# Reading a nanobody interface on a Thermococcus DUF835 protein

The target, a DUF835 domain-containing protein from Thermococcus: MLFINSEDLLMGYSVFFSLPVVGLLRIGKMFKSFKEDNRVKVSLEPGGYLYPSLNLDPIFTLLKDRDILVIGRNAPLFEKYGIPALWISKVEKENTISPTDLVKLHYLAINSVTEDSVLILDGIEYLILENGFESVFKFLVHLKDHILMKKAIFIVVVDERALEKRHIFLLEREFERISPAY

The starting nanobody, numbered sequentially along its chain: QVQLQESGGGLVQAGESLRLSCAASGGTSSLKTMGWFRQAPGKEREFVASIFLLVGHTYAMDFVKGRFTISRDNSKNTLYLQMNSLKPEDTAVYYCAARKGPSINGRVEDFDYWGQGTQVTVSS

Co-folded model of the target and the binder:
């Protein structure tokens, strides 16, 4: 049985780079937040990242004062923290986006983020269910390219156990795996 | 260039209401969030309320909840603050502010554009 903690993260980092064995838990690039000039910064470059956990508490703890937009399935939970959120749902409300309307998702995302913003996309499994993996993958790559042009950070939340292994490999070619430092 | 102009301030008695307006002009399509701040004499500028313009999501400090309501009219590029049940401690210069990013958490240093302010004075 494999597991991760702070000591295992260091050993797991070494293990990932030297291991011939498939199936070991990948830890990904560590990231953390820090303050500079009364602004919260993250130790991530502008880019596309894969966050392979459904536990979003570390993201919000580390990024609580950052310029965050959430688009996803759990968006209503974030509103009370002062984090603007768009809900992926077939429910018709002002702050919702249909899971099949990838064009609107793209438009709202690129028109809502600026330099140093963090876009969090939660629930791509639902998007995949509604649109198929190929369509969602193309959407994610195109969105990433535009978010990078704005010098912002794009974090895709995934449940790896809900996706096929080949789909995870494709995502990892475009999105760097990360995990929080605490 | 984005310009913000407040109006609606004045002298009122405790318990009365005022409605502040902030007209935005210039490159307003770049704005994502607007808010109201206030500054009493000798004090630091403090956050009152903010709104994410795209969908109208709002955030306000506890000391004004139930009394102040922030809203916007995107067709007029105008931000509002409805202030009810005013108290002498609400006396301050009220500033309209705007920013290009989506966060509504109200940090002064994150806001890019500011109006000149409008004086609100509440007498007892």
């Amino acid at each position: 049985m494999l597991f991760i903690n702070s000591e295992d993260l260091l050993m797991g980092y070494s293990v990932f780079f030297s291991l011939p064995v498939v199936g070991l838990l990948r830890i990904g690039k560590m990231f953390k937040s820090f303050k500079e000039d009364n602004r919260v910064k993250v130790s991530l470059e502008p880019g596309g990242y894969l966050y392979p956990s459904l536990n979003l508490d570390p993201i919000f703890t580390l990024l609580k004062d950052r310029d965050i937009l959430v688009i996803g399935r759990n968006a209503p939970l974030f509103e009370k923290y002062g984090i603007p959120a768009l809900w992926i749902s077939k429910v018709e409300k002002e702050n919702t986006i249909s899971p099949t309307d990838l064009v609107k998702l793209h438009y709202l995302a690129i028109n809502s983020v600026t330099e140093d913003s963090v876009l969090i996309l939660d629930g791509i499994e639902y998007l995949i269910l509604e649109n198929g993996f190929e369509s969602v993958f193309k959407f994610l790559v195109h969105l990433k390219d535009h978010i990078l042009m704005k010098k912002a950070i794009f974090i895709v939340v995934v449940d790896e156990r809900a996706l096929e292994k080949r789909h995870i490999f494709l995502l990892e070619r475009e999105f760097e795996r990360i995990s929080p430092a605490y | 260039q984005v310009q913000l102009q407040e109006s609606g301030g004045g002298l009122v008695q405790a318990g009365e209401s005022l409605r502040l307006s902030c007209a935005a002009s210039g490159g307003t399509s770049s704005l994502k969030t607007m808010g109201w701040f206030r500054q009493a004499p000798g004090k630091e500028r403090e956050f009152v309320a903010s709104i994410f313009l795209l969908v109208g999501h709002t955030y306000a400090m506890d000391f004004v909840k139930g009394r102040f309501t922030i809203s916007r009219d995107n067709s007029k590029n105008t931000l509002y603050l409805q202030m009810n049940s005013l108290k002498p401690e609400d006396t301050a210069v009220y500033y309209c502010a705007a920013r290009k990013g989506p966060s509504i958490n109200g940090r002064v240093e994150d806001f890019d554009y500011w109006g000149q302010g409008t004086q609100v004075t509440v007498s007892s």

The site on the target combines an acidic loop (Asp65, Asp67), a loop running through Gly82 and Pro84, and hydrophobic residues such as Leu69, Leu86 and Leu108. The target's Arg39, Glu94, Asn95 and Ser112 add charged and polar groups.

All structures and outcomes here are computed predictions, not laboratory measurements. Each variant is compared with the parent sequence, the best design up to that point.

## 1. S103K

Binder Ser103, in CDR3, rests against target Asp67 and hydrogen-bonds to it through its own backbone. Is S103K neutral for predicted binding?

No, it is beneficial, and it enters the parent sequence. Lys103 keeps both contacts, binder Asn105 gains contact with target Gly82, and binder Arg107 loses a hydrogen bond to the backbone of target Asp65. A positive charge probably suits this acidic loop, although no new salt bridge appears.

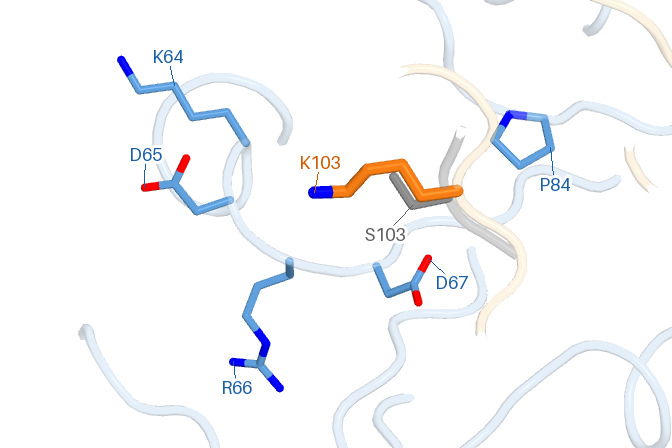
S103K beside target Asp65, Arg66 and Asp67, with the old side chain gray, the new one orange and target residues blue. These views use one predicted model apiece and draw its polar contacts as dashes; the text goes by what most predictions agree on, which may be fewer bonds.

## 2. G101S

Binder Gly101, in CDR3, only grazes target Asp67 and Thr114. Would the G101S variant be expected to bind less well than the parent sequence?

Yes, far less well. No reliable binding arrangement emerges. The loop may need glycine's small size or its freedom to adopt unusual backbone angles.

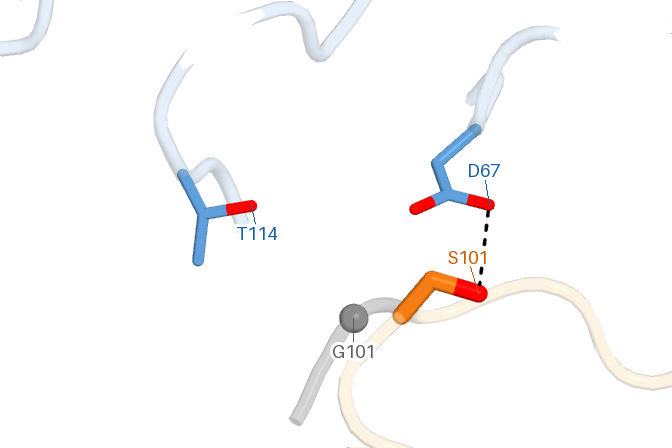
G101S near target Asp67 and Thr114.

## 3. I104T and N105Y

In CDR3, Ile104 lies against target Gly82, Ile83 and Pro84, while binder Asn105 touches that glycine and shares a backbone hydrogen bond with it. What is the predicted binding outcome of I104T with N105Y?

A reduction. Thr104 hydrogen-bonds to the backbone of target Gly82 and still touches Pro84, but no longer Ile83. Tyr105 keeps its contact without the hydrogen bond, and binder His57 parts from target Ala85. Reduced hydrophobic packing may be responsible, though the two substitutions cannot be separated here.

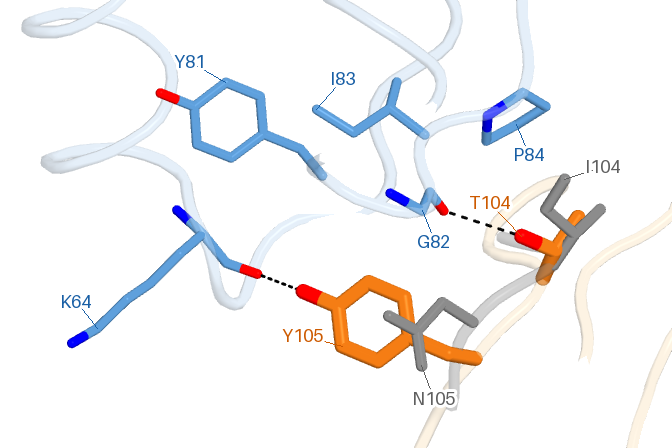
I104T and N105Y with target Gly82, Ile83 and Pro84.

## 4. R99L

Binder Arg99, in CDR3, forms a salt bridge with target Asp67. Can the R99L variant out-bind the parent sequence in the prediction?

No, it falls far short, and the nanobody cannot be placed with confidence. Leucine has no charge to pair with aspartate, so the substitution probably removes an anchor.

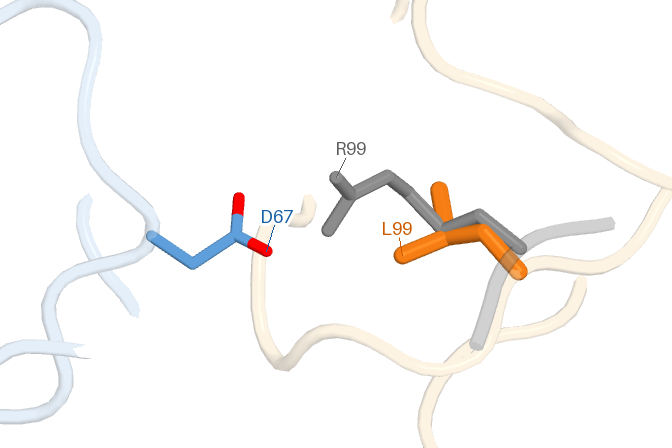
R99L next to target Asp67.

## 5. N105L

Binder Asn105 contacts target Gly82, with a hydrogen bond between their backbones. Can N105L be regarded as beneficial for modelled engagement of the target?

No, it is inconsequential, and the parent sequence stays. Leu105 still touches the glycine but lacks the hydrogen bond, suggesting that neither that bond nor the asparagine side chain is essential.

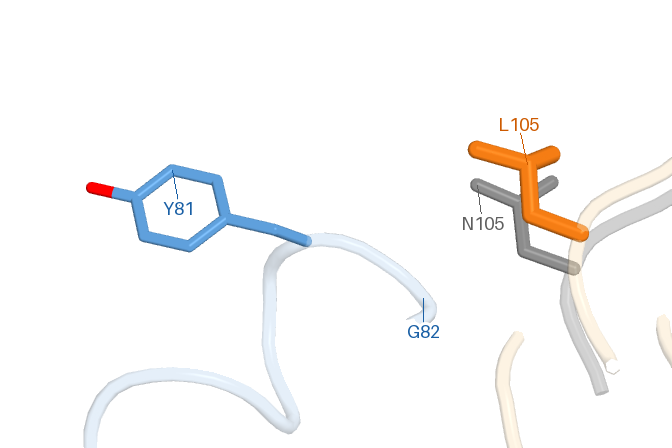
N105L beside target Tyr81 and Gly82.

## 6. G56L and R99N

Binder Gly56, in CDR2, makes only glancing contact with target Glu94, and binder Arg99 pairs with target Asp67. Is G56L with R99N a neutral change as far as predicted binding goes?

No, it is strongly detrimental, leaving no dependable model of the complex. Losing the Arg99 salt bridge could be enough, as R99L suggests, so the effect of Leu56 remains unknown.

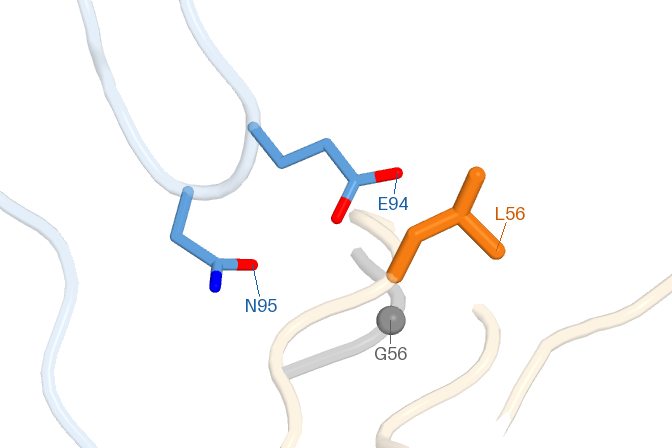
G56L near target Glu94 and Asn95.

## 7. H57V

Binder His57, in CDR2, sits against target Pro84 and Ala85 and hydrogen-bonds to the alanine's backbone. Would the H57V variant be predicted to bind less well than the parent sequence?

No, it is expected to bind far better, and it becomes the parent sequence. Val57 contacts target Asn95 instead, and binder Arg107 gains a salt bridge with target Asp65. The compact side chain may let the nanobody settle more comfortably, outweighing the lost hydrogen bond.

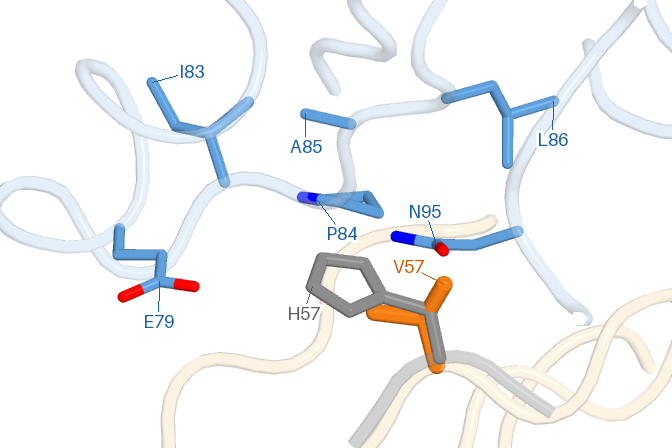
H57V among target Pro84, Ala85, Leu86 and Asn95.

## 8. K103Y

Binder Lys103 lies against target Asp67, and its backbone hydrogen-bonds to that residue. What is the computed binding outcome of K103Y?

A large reduction. Tyr103 still touches the aspartate but loses the hydrogen bond. Binder Asn105 gains a hydrogen bond to the backbone of target Tyr81, while framework Arg72 loses its salt bridge with target Glu94. A bulky, uncharged ring seems poorly matched to the acidic loop.

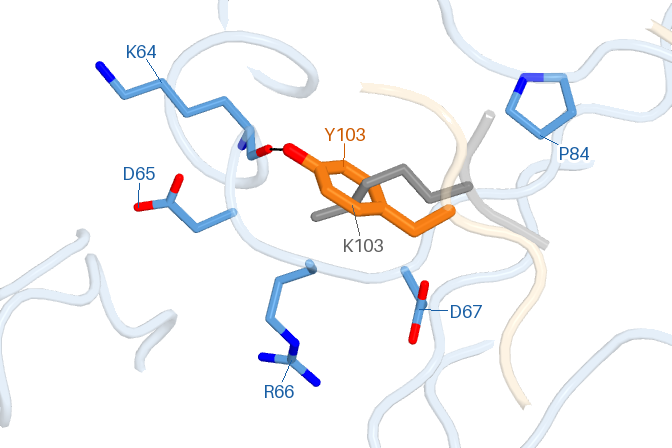
K103Y with target Asp65, Arg66 and Asp67.

## 9. K103V

K103V replaces the same lysine, which contacts target Asp67, with a small branched residue. Can this variant out-bind the parent sequence in the model?

No, it falls far short, with no trustworthy placement on the target. Bulk alone is therefore unlikely to explain the tyrosine result. Valine also removes the charge, and its branching may restrict the loop's backbone.

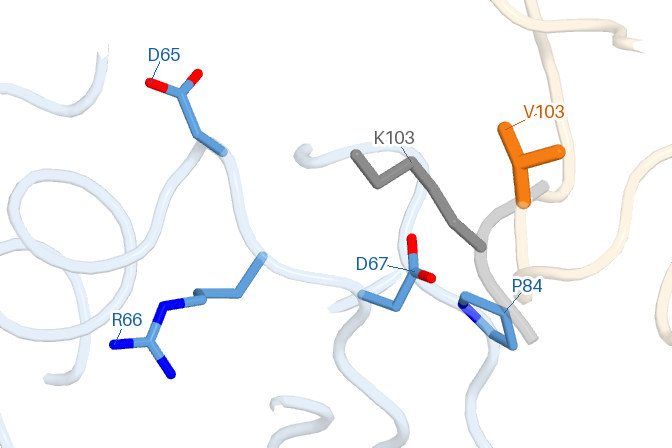
K103V near target Asp65, Asp67 and Pro84.

## 10. F52Y and Y59K

In CDR2, Phe52 presses against target Pro84 and Ser112, and binder Tyr59 against target Gly82. Can F52Y with Y59K be regarded as beneficial for predicted engagement?

No, the pair is highly detrimental. Tyr52 keeps the proline contact and hydrogen-bonds to the serine, but Lys59 hardly reaches the glycine. Binder Leu54, Val57 and Ile104 lose contact with target Asn111, Asn95 and Ile83, respectively. The new hydrogen bond apparently cannot offset the looser packing, though either substitution could be the cause.

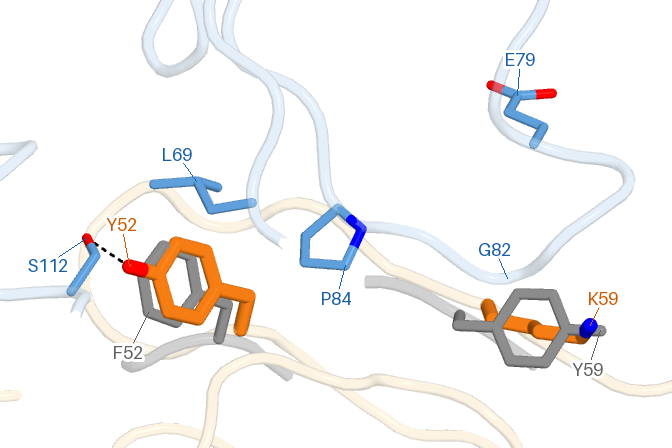
F52Y and Y59K with target Leu69, Gly82, Pro84 and Ser112.

## 11. G101N and N105Y

Binder Gly101 lightly brushes target Asp67 and Thr114, and binder Asn105 now only skims target Gly82. Is G101N with N105Y neutral for modelled binding?

No, it is severely detrimental, and the binding geometry is too uncertain to read. Given G101S, losing the glycine is the likelier cause, but Tyr105 may contribute.

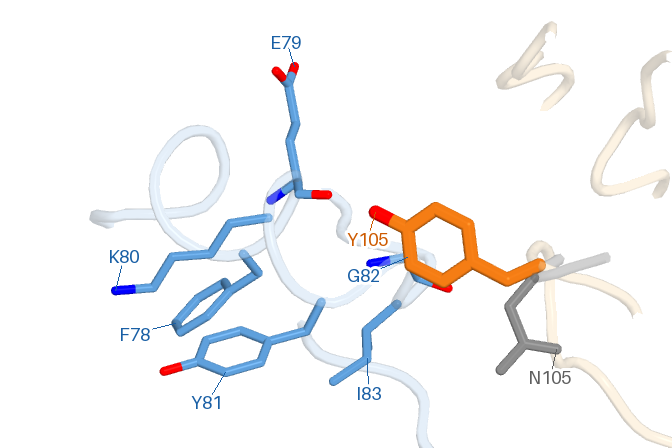
N105Y, with the variant laid onto the earlier design's pose, near target Glu79, Tyr81 and Gly82.

## 12. D110G

Binder Asp110, in CDR3, has no consistent target contact in the parent sequence. Would the D110G variant be expected to bind less well?

Yes, less well. Gly110 likewise has no regular partner, and binder Lys103 gains a hydrogen bond to the backbone of target Arg66, so the contacts do not explain the decline. The aspartate pairs with target Arg39 in the starting design and may still attract it, or glycine may loosen the loop.

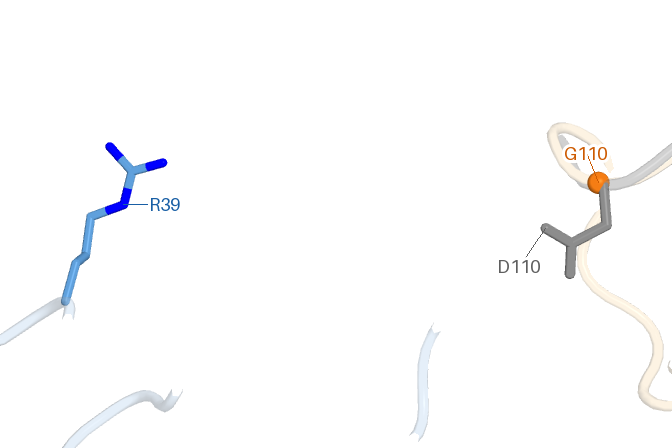
D110G and target Arg39.

## 13. K103R and R107K

In CDR3, Lys103 touches target Asp67 and hydrogen-bonds to it through its backbone, while binder Arg107 forms a salt bridge with target Asp65. What is the predicted binding outcome of K103R with R107K?

No meaningful shift, so the parent sequence stays. Lys107 keeps the salt bridge. Arg103 retains the lysine's contacts and also lies along target Asp65 and Arg66, hydrogen-bonding to their backbones. Preserving the positive charges may matter more than adding contacts.

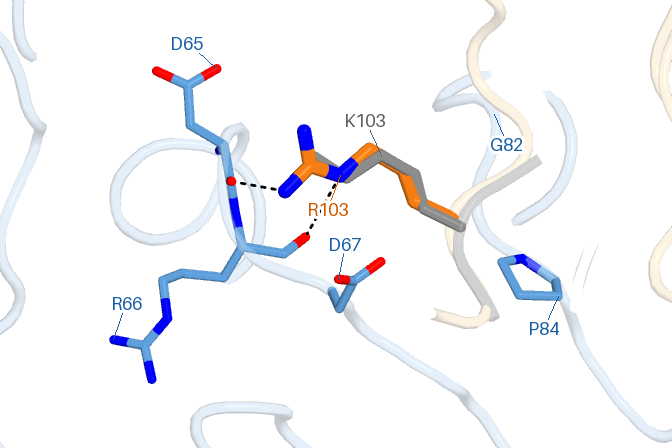
K103R alongside target Asp65, Arg66 and Asp67.

## 14. K103F

K103F puts a nonpolar ring where the binder's lysine meets target Asp67. Can this variant be expected to out-bind the parent sequence?

No, it falls far short, and no convincing complex forms in the prediction. Together with the other substitutions here, this suggests a preference for a long, flexible, positive side chain.

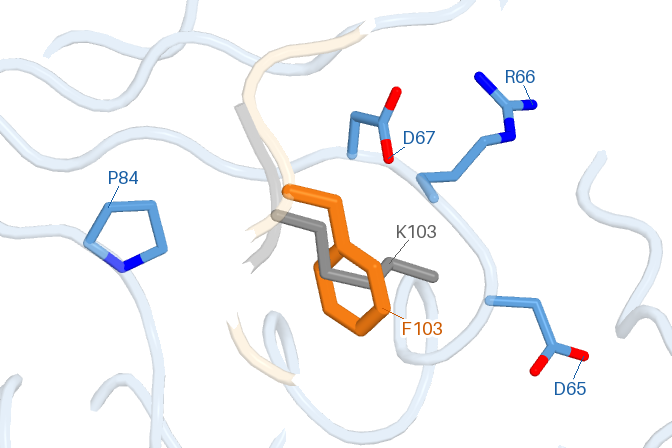
K103F beside target Asp65, Asp67 and Pro84.

## 15. I104L and N105K

Binder Ile104 covers target Gly82, Ile83 and Pro84, while binder Asn105 scarcely meets the glycine. Can I104L with N105K be regarded as beneficial for predicted engagement?

Yes, the pair is beneficial, and both substitutions are carried forward. Leu104 and Lys105 each touch target Gly82 and form a backbone-to-backbone hydrogen bond with it, and the leucine also contacts target Pro84. The backbone of binder Lys103 loses its bond to target Asp67. A closer backbone fit probably explains the gain, but neither substitution can be credited alone.

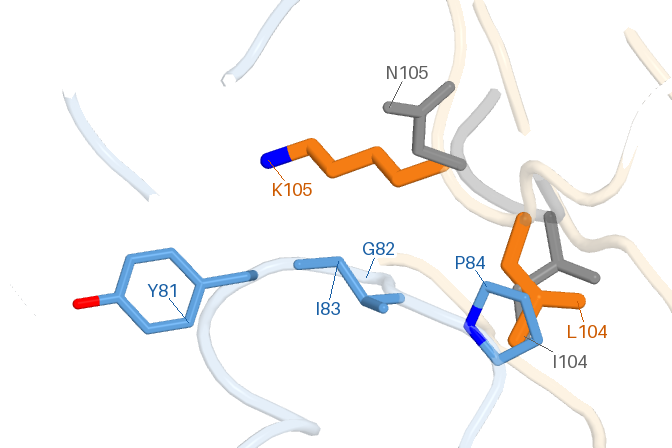
I104L and N105K with target Tyr81, Gly82, Ile83 and Pro84.

## 16. P102T

Binder Pro102, in CDR3, nestles against target Asp67 and Ser117. Is P102T neutral for computed binding?

No, it is detrimental. Thr102 hydrogen-bonds through its backbone to target Asp67, bonds to the backbone of target Ile68 and touches target Ser112. Binder Lys103 regains its bond to the aspartate, but binder Phe52 leaves target Ser112 and binder Lys105 loses its bond to target Gly82. Proline's rigidity may maintain a loop shape worth more than the added hydrogen bonds.

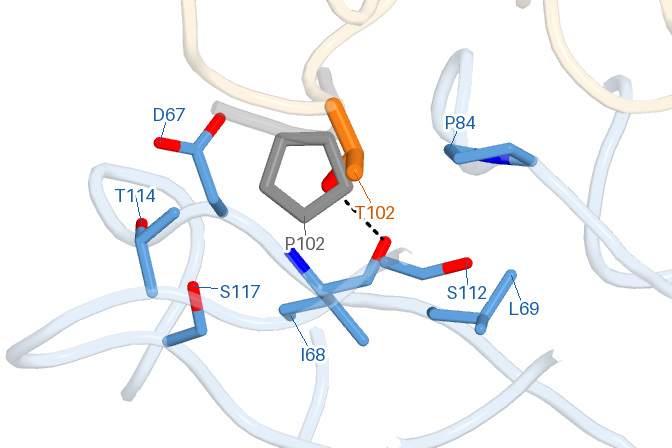
P102T among target Asp67, Ile68, Ser112 and Ser117.

## 17. L104F and D110E

Binder Leu104 contacts target Gly82 and Pro84, sharing a backbone hydrogen bond with the glycine, and binder Asp110 now forms a salt bridge with target Arg39. Would the variant with L104F and D110E be predicted to bind less well than the parent sequence?

Yes, far less well. The nanobody shifts: Phe104 lies against target Asp67, Leu69 and Pro84, its backbone bonding to the aspartate, while Glu110 has no stable partner. Binder Phe52 loses target Leu69 and Pro84, and binder Lys32 loses target Ser112. Binder Val57 and Tyr59 move onto target Pro84, with the valine also reaching target Leu86. The new ring may displace Phe52, although the lost salt bridge could also matter.

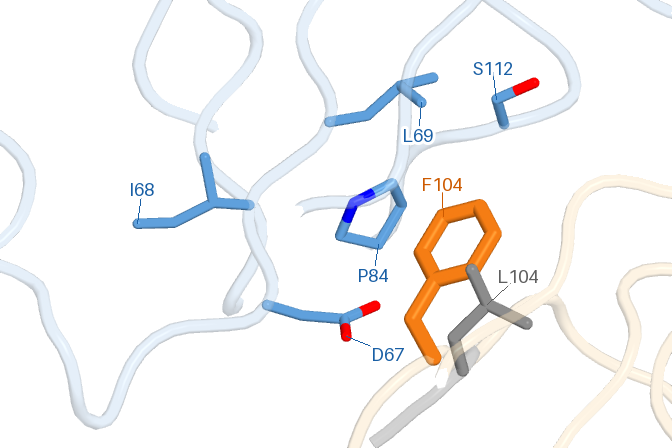
L104F, with the old binder laid onto the new pose, near target Asp67, Leu69 and Pro84.

## What this target wants from a binder

The best design carries H57V, S103K, I104L and N105K. Its interface is modelled with confidence, and it is predicted to bind far better than the starting nanobody.

Its sequence: QVQLQESGGGLVQAGESLRLSCAASGGTSSLKTMGWFRQAPGKEREFVASIFLLVGVTYAMDFVKGRFTISRDNSKNTLYLQMNSLKPEDTAVYYCAARKGPKLKGRVEDFDYWGQGTQVTVSS

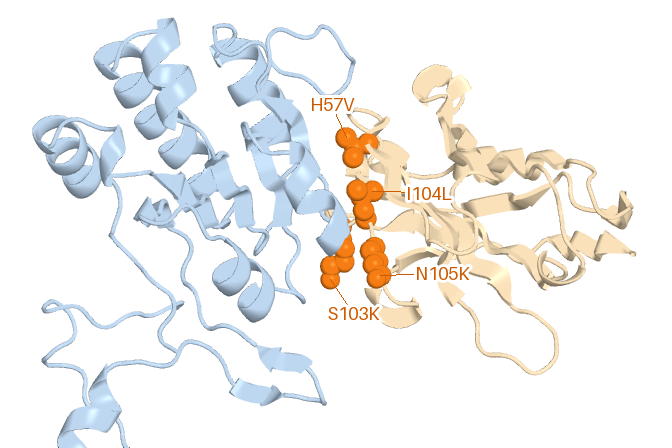
The whole final complex, with the target pale blue, the binder pale orange and side chains that differ from the start as orange spheres.

The predictions favor positive charge facing the target's Asp65 and Asp67: arginine at binder position 99 and lysine at 103, where arginine also serves when paired with R107K. Between them, they favor Gly101 and Pro102, probably for loop shape. Binder Leu104 and Lys105 together fit the backbone of target Gly82, although position 105 appears more tolerant. Binder Asp110 is worth keeping near target Arg39.

In CDR2, the predictions favor compact valine over histidine at 57, along with the aromatic pair Phe52 and Tyr59. Binder Lys32, Leu54 and Val55 add packing and framework Arg72 adds a salt bridge, but no variant tests them.

The changes predicted to hurt include neutral replacements for binder Arg99, aromatic residues or valine at 103, and loss of Gly101 or Pro102. Threonine and phenylalanine at 104 are also suspect, though each appears only alongside another substitution. Above all, the predictions favor matching charge and preserving fit over simply adding hydrogen bonds.